Biochemist: The target is a DUF6482 family protein from Pseudomonas aeruginosa, possibly just one domain: MNMQDLAGRVQAGHIDALHLVSLEGGIYVLEAQMGGRAYPVEDDLGQPVSLRSVEHARQVLRGLDRVPVSLVS

The starting binder is a nanobody: QVQLQESGGGLVQPGGSLRLSCSASGSSFSDYSLGWYRQALGKQRELVANIFTSGSPLYIDSVKGRFTISRDNAKNMVYLQMNSLKPEDTAVYFCNARKLFGVMSPKIYSYWGQGTQVTVSS

Backbone model:
């Protein structure tokens, strides 16, 4: 799902959690948990959003405070 | 429990191509995020490509346009097509399968193959 779709689904209460998943080497991806499944969060081009730090993730997720975010290691 | 086996490595000249395969036994891949990692001599293991349960791929910048990751859930296979190979691609390539359990306190279950050697040399 892209960021706009994620925001709408957060507003609708459909997102159980956001997971910041390490792929090693300082590369992180964001996965949304919905209906017992994980969905990668993507940009407008359908590419998975990759992040370089937890701080970068906080900046990307501004305005999505209603859903818990966990670092997964 | 998932057991992974890589194949398709070898010696190739610069500009050549190889296709790596990884098979799983023990469980279906369909719920797993799948990846290829590589480790060159004297270096830390690095991500090459990941393919999510959605089928969306992620590549590191140095392989974009040259490598393609794909998955076949029916066959429990993940592939890495490597084109336009360079000497800097020389490494042991490892298959990885990753699944998260839990929502509030998630845990990663991660499985690795033994690796397959890729050598790009003239």
């Amino acid at each position: 799902m892209n960021m706009q779709d994620l925001a709408g689904r957060v507003q609708a209460g459909h997102i159980d959690a956001l997971h910041l998943v390490s792929l090693e080497g300082g590369i992180y991806v964001l996965e949304a948990q919905m209906g017992g499944r994980a969905y990668p969060v993507e940009d407008d081009l359908g590419q998975p959003v990759s992040l370089r730090s937890v701080e970068h993730a906080r900046q990307v997720l501004r305005g999505l405070d209603r859903v818990p975010v966990s670092l997964v290691s | 429990q998932v057991q992974l086996q890589e194949s398709g490595g070898g010696l190739v000249q610069p500009g050549g191509s190889l296709r790596l395969s990884c098979s799983a036994s023990g469980s279906s891949f369909s719920d797993y995020s799948l990846g290829w990692y590589r480790q060159a001599l004297g270096k830390q293991r690095e991500l090459v490509a990941n393919i999510f349960t959605s089928g969306s791929p992620l590549y590191i910048d140095s392989v974009k346009g040259r490598f393609t990751i794909s998955r076949d859930n029916a066959k429990n296979m993940v592939y890495l097509q490597m084109n336009s190979l360079k000497p800097e691609d020389t490494a042991v390539y490892f298959c990885n399968a990753r699944k998260l359990f839990g929502v509030m306190s998630p845990k990663i279950y991660s499985y690795w193959g033994q690796g397959t050697q890729v050598t790009v040399s003239s």

How does it sit?

Structural biologist: Structures and binding effects here are all computed, with no experiments behind them. Numbering runs sequentially along each chain. The nanobody's framework meets target L23, E24 and I27, its CDR2 lies against V29, P40, E42, P48 and S50, and its CDR3 covers H19, V21, S70 and V72. Each round's replacements go into the best nanobody so far, the template.

Biochemist: Take N50→K + I108→F. N50 in CDR2 touches target L23, and I108 in CDR3 touches V72 and S73.

Structural biologist: Predicted binding is reduced. Both keep their partners, but binder L100 loses target V21. A charge beside leucine may be unfavorable, though the two replacements can't be separated.

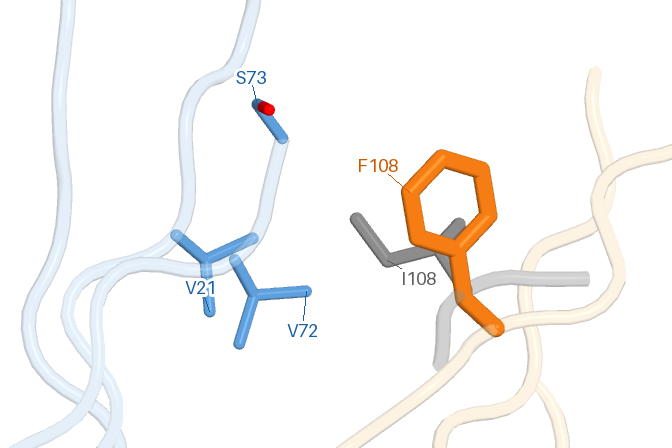
I108→F near target V21, V72 and S73, with the old side chain gray, the new one orange and target residues blue. The close-ups each come from a single predicted structure, whose polar contacts are dashed; the text goes by what most predictions agree on, which may be fewer bonds.

Biochemist: What about S56→Y? This CDR2 serine hydrogen-bonds to target E42 and rests against P48.

Structural biologist: It underperforms in silico. Tyrosine lies against P40 instead, and binder S54 loses its own P40 contact. The long ring probably can't place its hydroxyl where E42 accepts it.

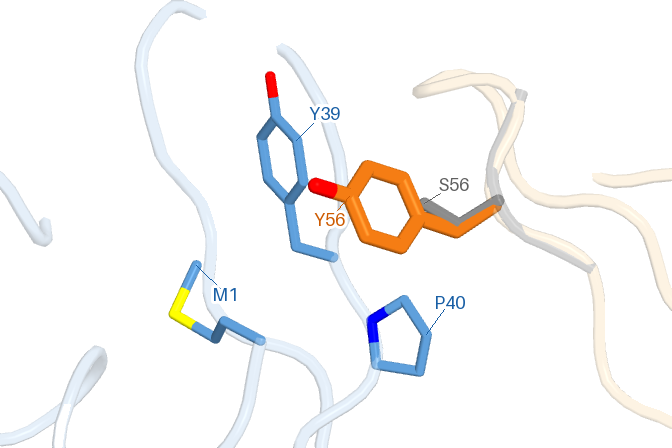
S56→Y near target M1, Y39 and P40, with the old binder laid onto the new pose.

Biochemist: And F52→Y, where the CDR2 ring sits among target V29, P40 and P48?

Structural biologist: The predicted effect is strongly negative. Tyrosine keeps P40 but trades V29 and P48 for E31, and several other binder contacts vanish. The hydroxyl seems to displace the ring from its nonpolar seat.

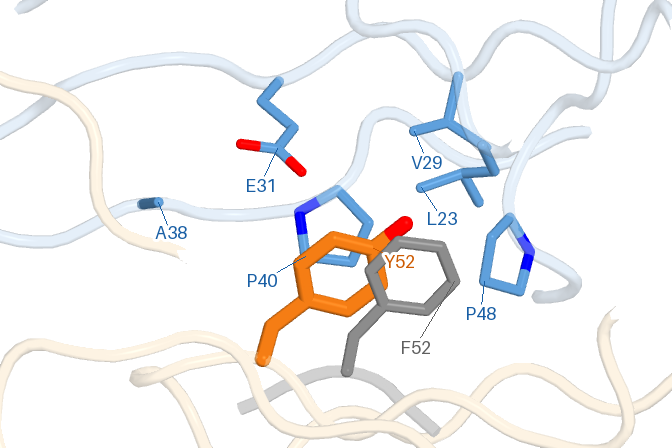
F52→Y amid target V29, E31, P40 and P48.

Biochemist: R98 in CDR3 only grazes target V21, S22 and L23. What does R98→V do?

Structural biologist: It is far less likely to bind, by the model, and has no reliable placement. Such faint contacts don't explain that; perhaps a short, branched residue disturbs the loop's base.

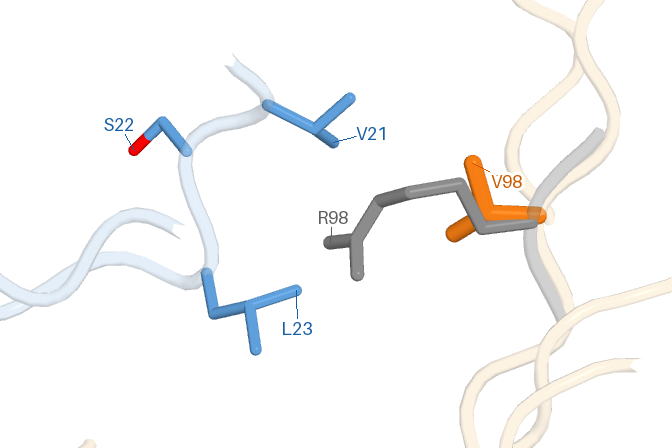
R98→V near target V21, S22 and L23, overlaid on the earlier design's pose.

Biochemist: How about L58→A, at a CDR2 leucine touching target S50?

Structural biologist: Predicted binding is sharply reduced, with no dependable pose. Leucine presumably supplies nonpolar bulk that a methyl group cannot.

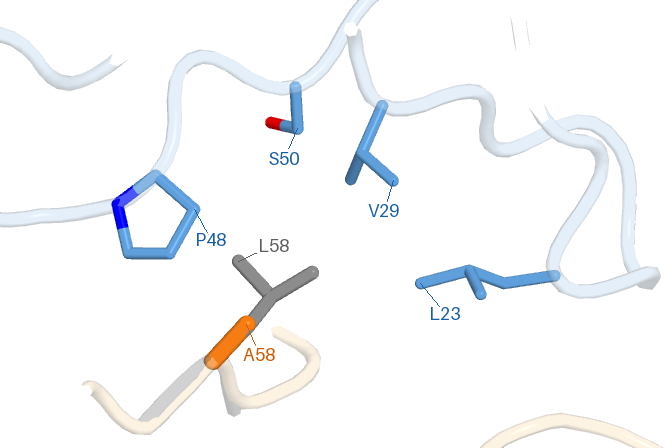
L58→A near target L23, V29, P48 and S50.

Biochemist: Next is R98→Y + L100→V in CDR3. The arginine skims the target, while the leucine contacts V21 and V72.

Structural biologist: The pair outperforms in silico and becomes the template. Y98 lies against target V21 and L23 and hydrogen-bonds to E31, V100 touches H19 and V72, and framework W112 gains target E24. A ring with a polar tip plausibly suits that mixed surface, but either replacement could be responsible.

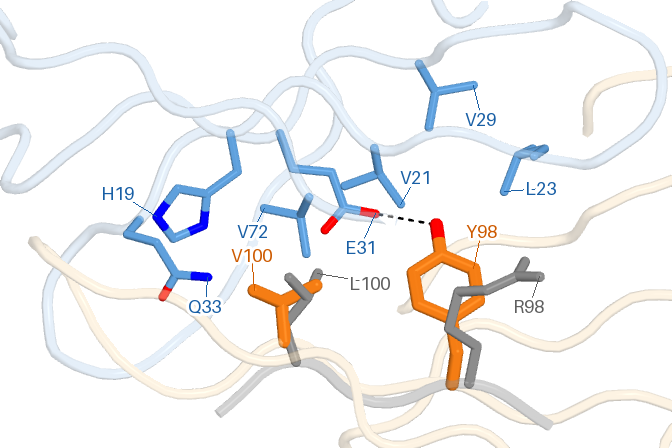
R98→Y + L100→V near target H19, V21, L23, E31 and V72.

Biochemist: Then S54→K + Y98→M? CDR2's S54 touches target P40, and Y98 has V21, L23 and E31.

Structural biologist: The predicted effect is heavily negative, and no convincing complex emerges. Methionine lacks the ring and hydroxyl, and lysine may fit poorly beside proline; either could be at fault.

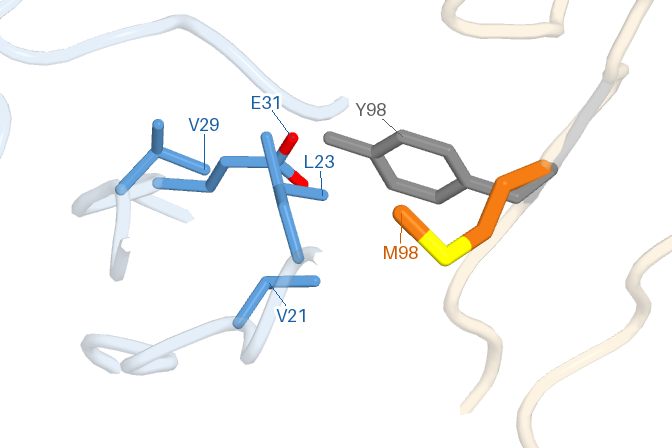
Y98→M near target V21, L23 and E31, overlaid on the earlier design's pose.

Biochemist: Consider F52→L + S56→H, changing the ring on target V29, P40 and P48 and the serine bonded to E42.

Structural biologist: That is less likely to bind, by the model. H56 retains the E42 hydrogen bond and adds one to target G46's backbone, but L52 loses V29, and binder Y98 no longer bonds to E31. New polar contacts may not repay those losses.

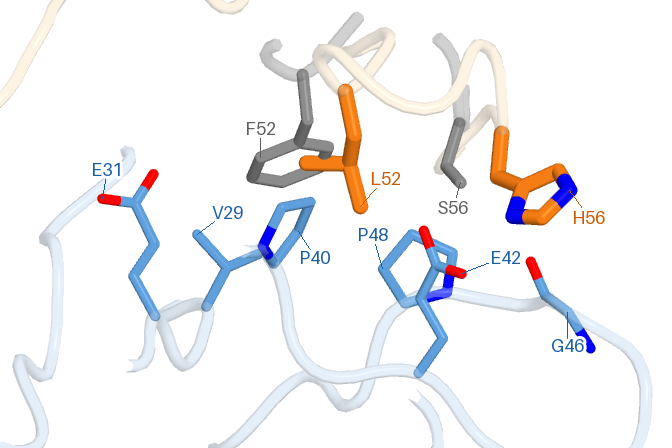
F52→L + S56→H near target V29, P40, E42, G46 and P48.

Biochemist: What of V100→L + V103→P in CDR3? V100 touches target H19 and V72; V103 touches D16 and bonds to H19 through its backbone.

Structural biologist: Predicted binding is reduced. P103 preserves both contacts, while L100 keeps only V72. Losing H19 there may matter, or proline may constrain the loop.

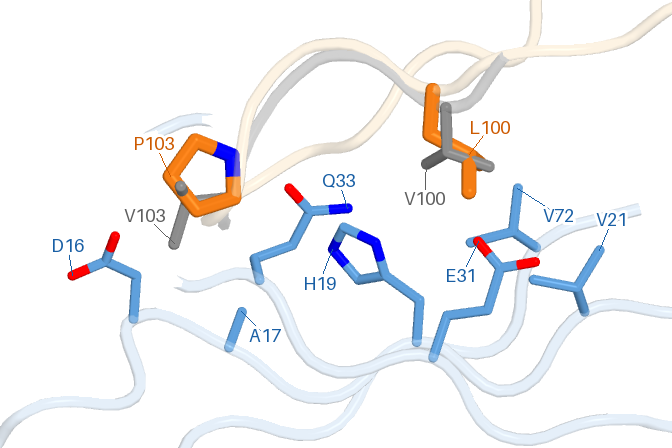
V100→L + V103→P near target D16, H19 and V72.

Biochemist: And Y98→V + P106→I? Y98 meets target V21, L23 and E31, and CDR3's P106 rests on H19, S70 and V72.

Structural biologist: It underperforms severely in silico, without a trustworthy pose. Valine at 98 had that effect alone, so this says little about the proline.

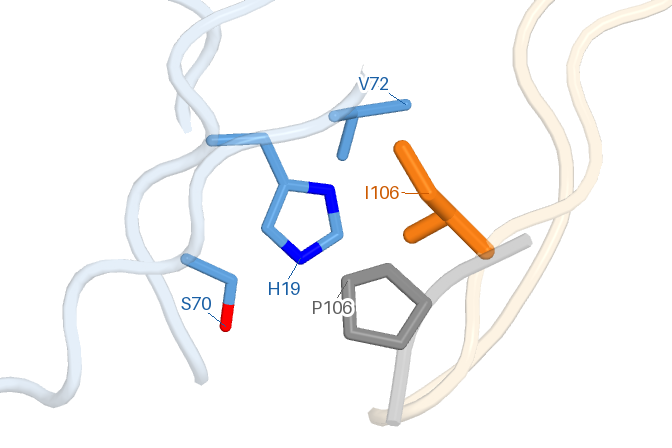
P106→I near target H19, S70 and V72.

Biochemist: Now S54→L + V100→M, with the serine on target P40 and the valine on H19 and V72.

Structural biologist: The predicted effect is negative. L54 shifts to Y39, and M100 exchanges H19 for V21. Both longer side chains abandon a partner, suggesting that extra reach doesn't suit at least one site.

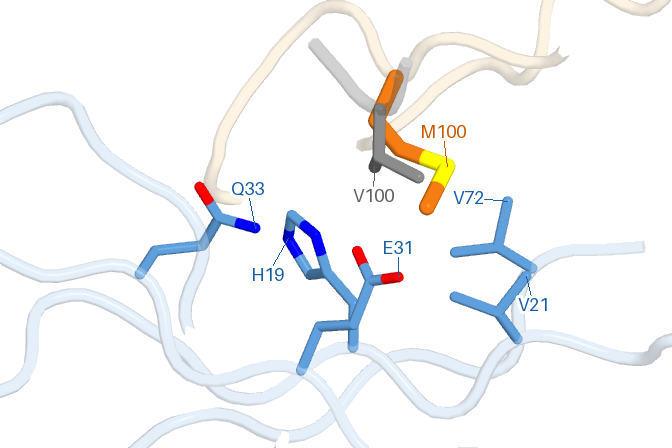
V100→M near target H19, V21 and V72.

Biochemist: What about P57→V + Y98→R? P57 in CDR2 just brushes target P48, while Y98 contacts V21, L23 and E31.

Structural biologist: Predicted binding is essentially unchanged, and the template stays. Both new residues touch only lightly, but binder S54 gains a hydrogen bond to target E42. That might offset the lost tyrosine contacts, or V100 may account for much of the earlier gain.

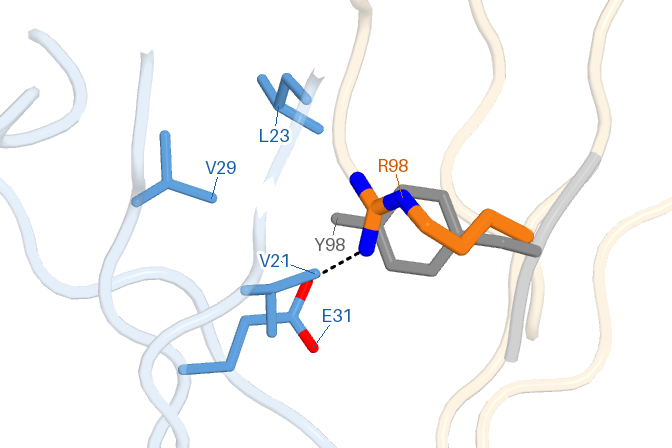
Y98→R near target V21, L23 and E31.

Biochemist: How does V100→Y fare, replacing the valine on target H19 and V72?

Structural biologist: By the model, it is much less likely to bind. Yet tyrosine hydrogen-bonds to H19, E31 and Q33 and also contacts V21 and V72. The contacts don't explain the drop; crowding or the cost of burying polar groups might.

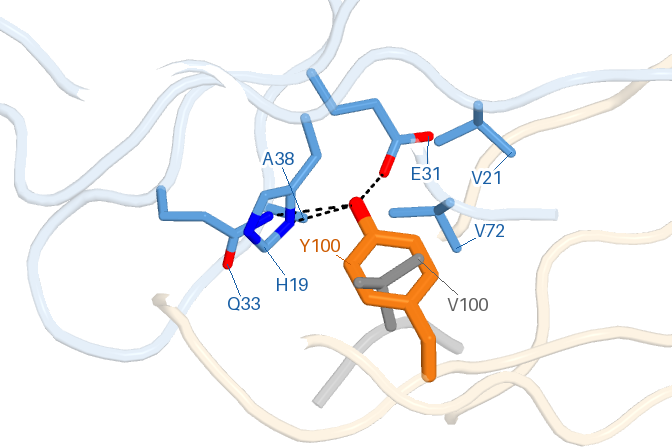
V100→Y amid target H19, V21, E31, Q33 and V72.

Biochemist: And F52→Y on the present template, where phenylalanine still meets target V29, P40 and P48?

Structural biologist: It underperforms in silico, less drastically than before. Tyrosine holds P40 and P48 but again swaps V29 for E31. Every variant at 52 has lost V29, which suggests that contact matters.

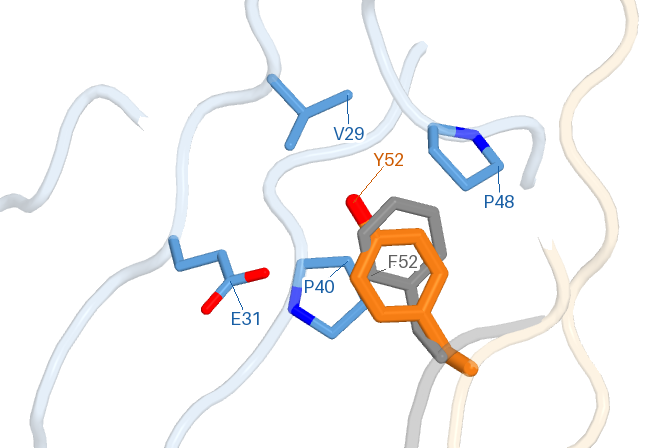
F52→Y near target V29, E31, P40 and P48.

Biochemist: Take I108→L in CDR3. In this template the isoleucine touches target V72.

Structural biologist: Predicted binding is improved, and it is carried forward. Leucine contacts S73 instead, and framework R45 now lies closely against target E24. With size unchanged, the different branching probably lets the binder settle better.

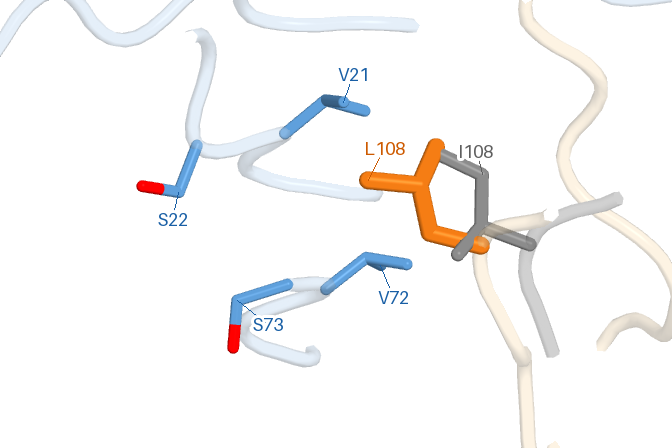
I108→L near target V72 and S73.

Biochemist: Then S54→T + P57→T in CDR2? Here S54 only grazes target P40, and P57 grazes P48.

Structural biologist: The predicted effect is positive, so both enter the template. T54 nestles against Y39 and P40, while T57 remains peripheral. Threonine's extra methyl may fill a gap at 54, though removing the proline could also help the loop.

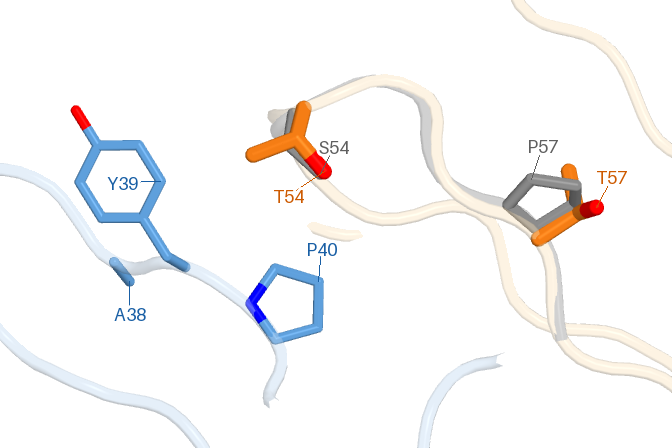
S54→T + P57→T near target A38, Y39 and P40.

Biochemist: Which design is best overall?

Structural biologist: The one carrying S54→T + P57→T + R98→Y + L100→V + I108→L. It far outperforms the start in silico, with a confidently predicted interface: QVQLQESGGGLVQPGGSLRLSCSASGSSFSDYSLGWYRQALGKQRELVANIFTTGSTLYIDSVKGRFTISRDNAKNMVYLQMNSLKPEDTAVYFCNAYKVFGVMSPKLYSYWGQGTQVTVSS

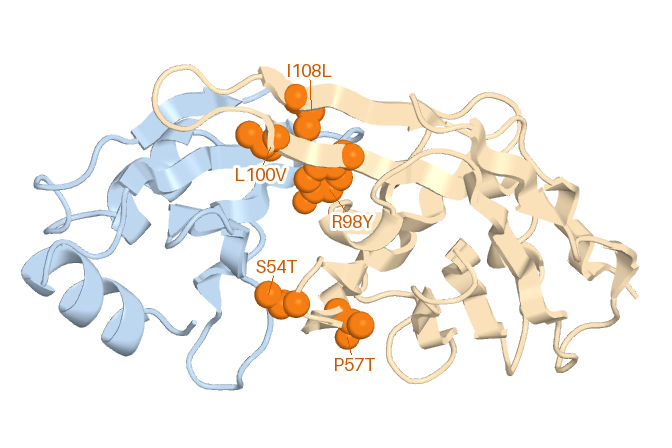
The final complex, with the target pale blue, the binder pale orange and side chains differing from the start as orange spheres.

Biochemist: So what does this target want?

Structural biologist: In CDR2, the predictions favor phenylalanine at 52 against target V29, P40 and P48, a small hydrogen-bond donor at 56 for E42, and leucine's bulk at 58 near P48 and S50. Threonine at 54 appears to suit Y39 and P40.

In CDR3, they favor compact valine at 100 on target H19 and V72, leucine at 108 by S73, and a long, polar-tipped residue at 98, where tyrosine spans V21, L23 and E31 and arginine seems tolerable. Binder V103 and P106 also meet H19, while framework Y37, R45 and W112 surround target E24, with R45 forming a salt bridge, though none of these is tested alone.

They disfavor tyrosine at 52, 56 or 100, alanine at 58 and valine at 98. Fit seems to matter more here than added hydrogen bonds.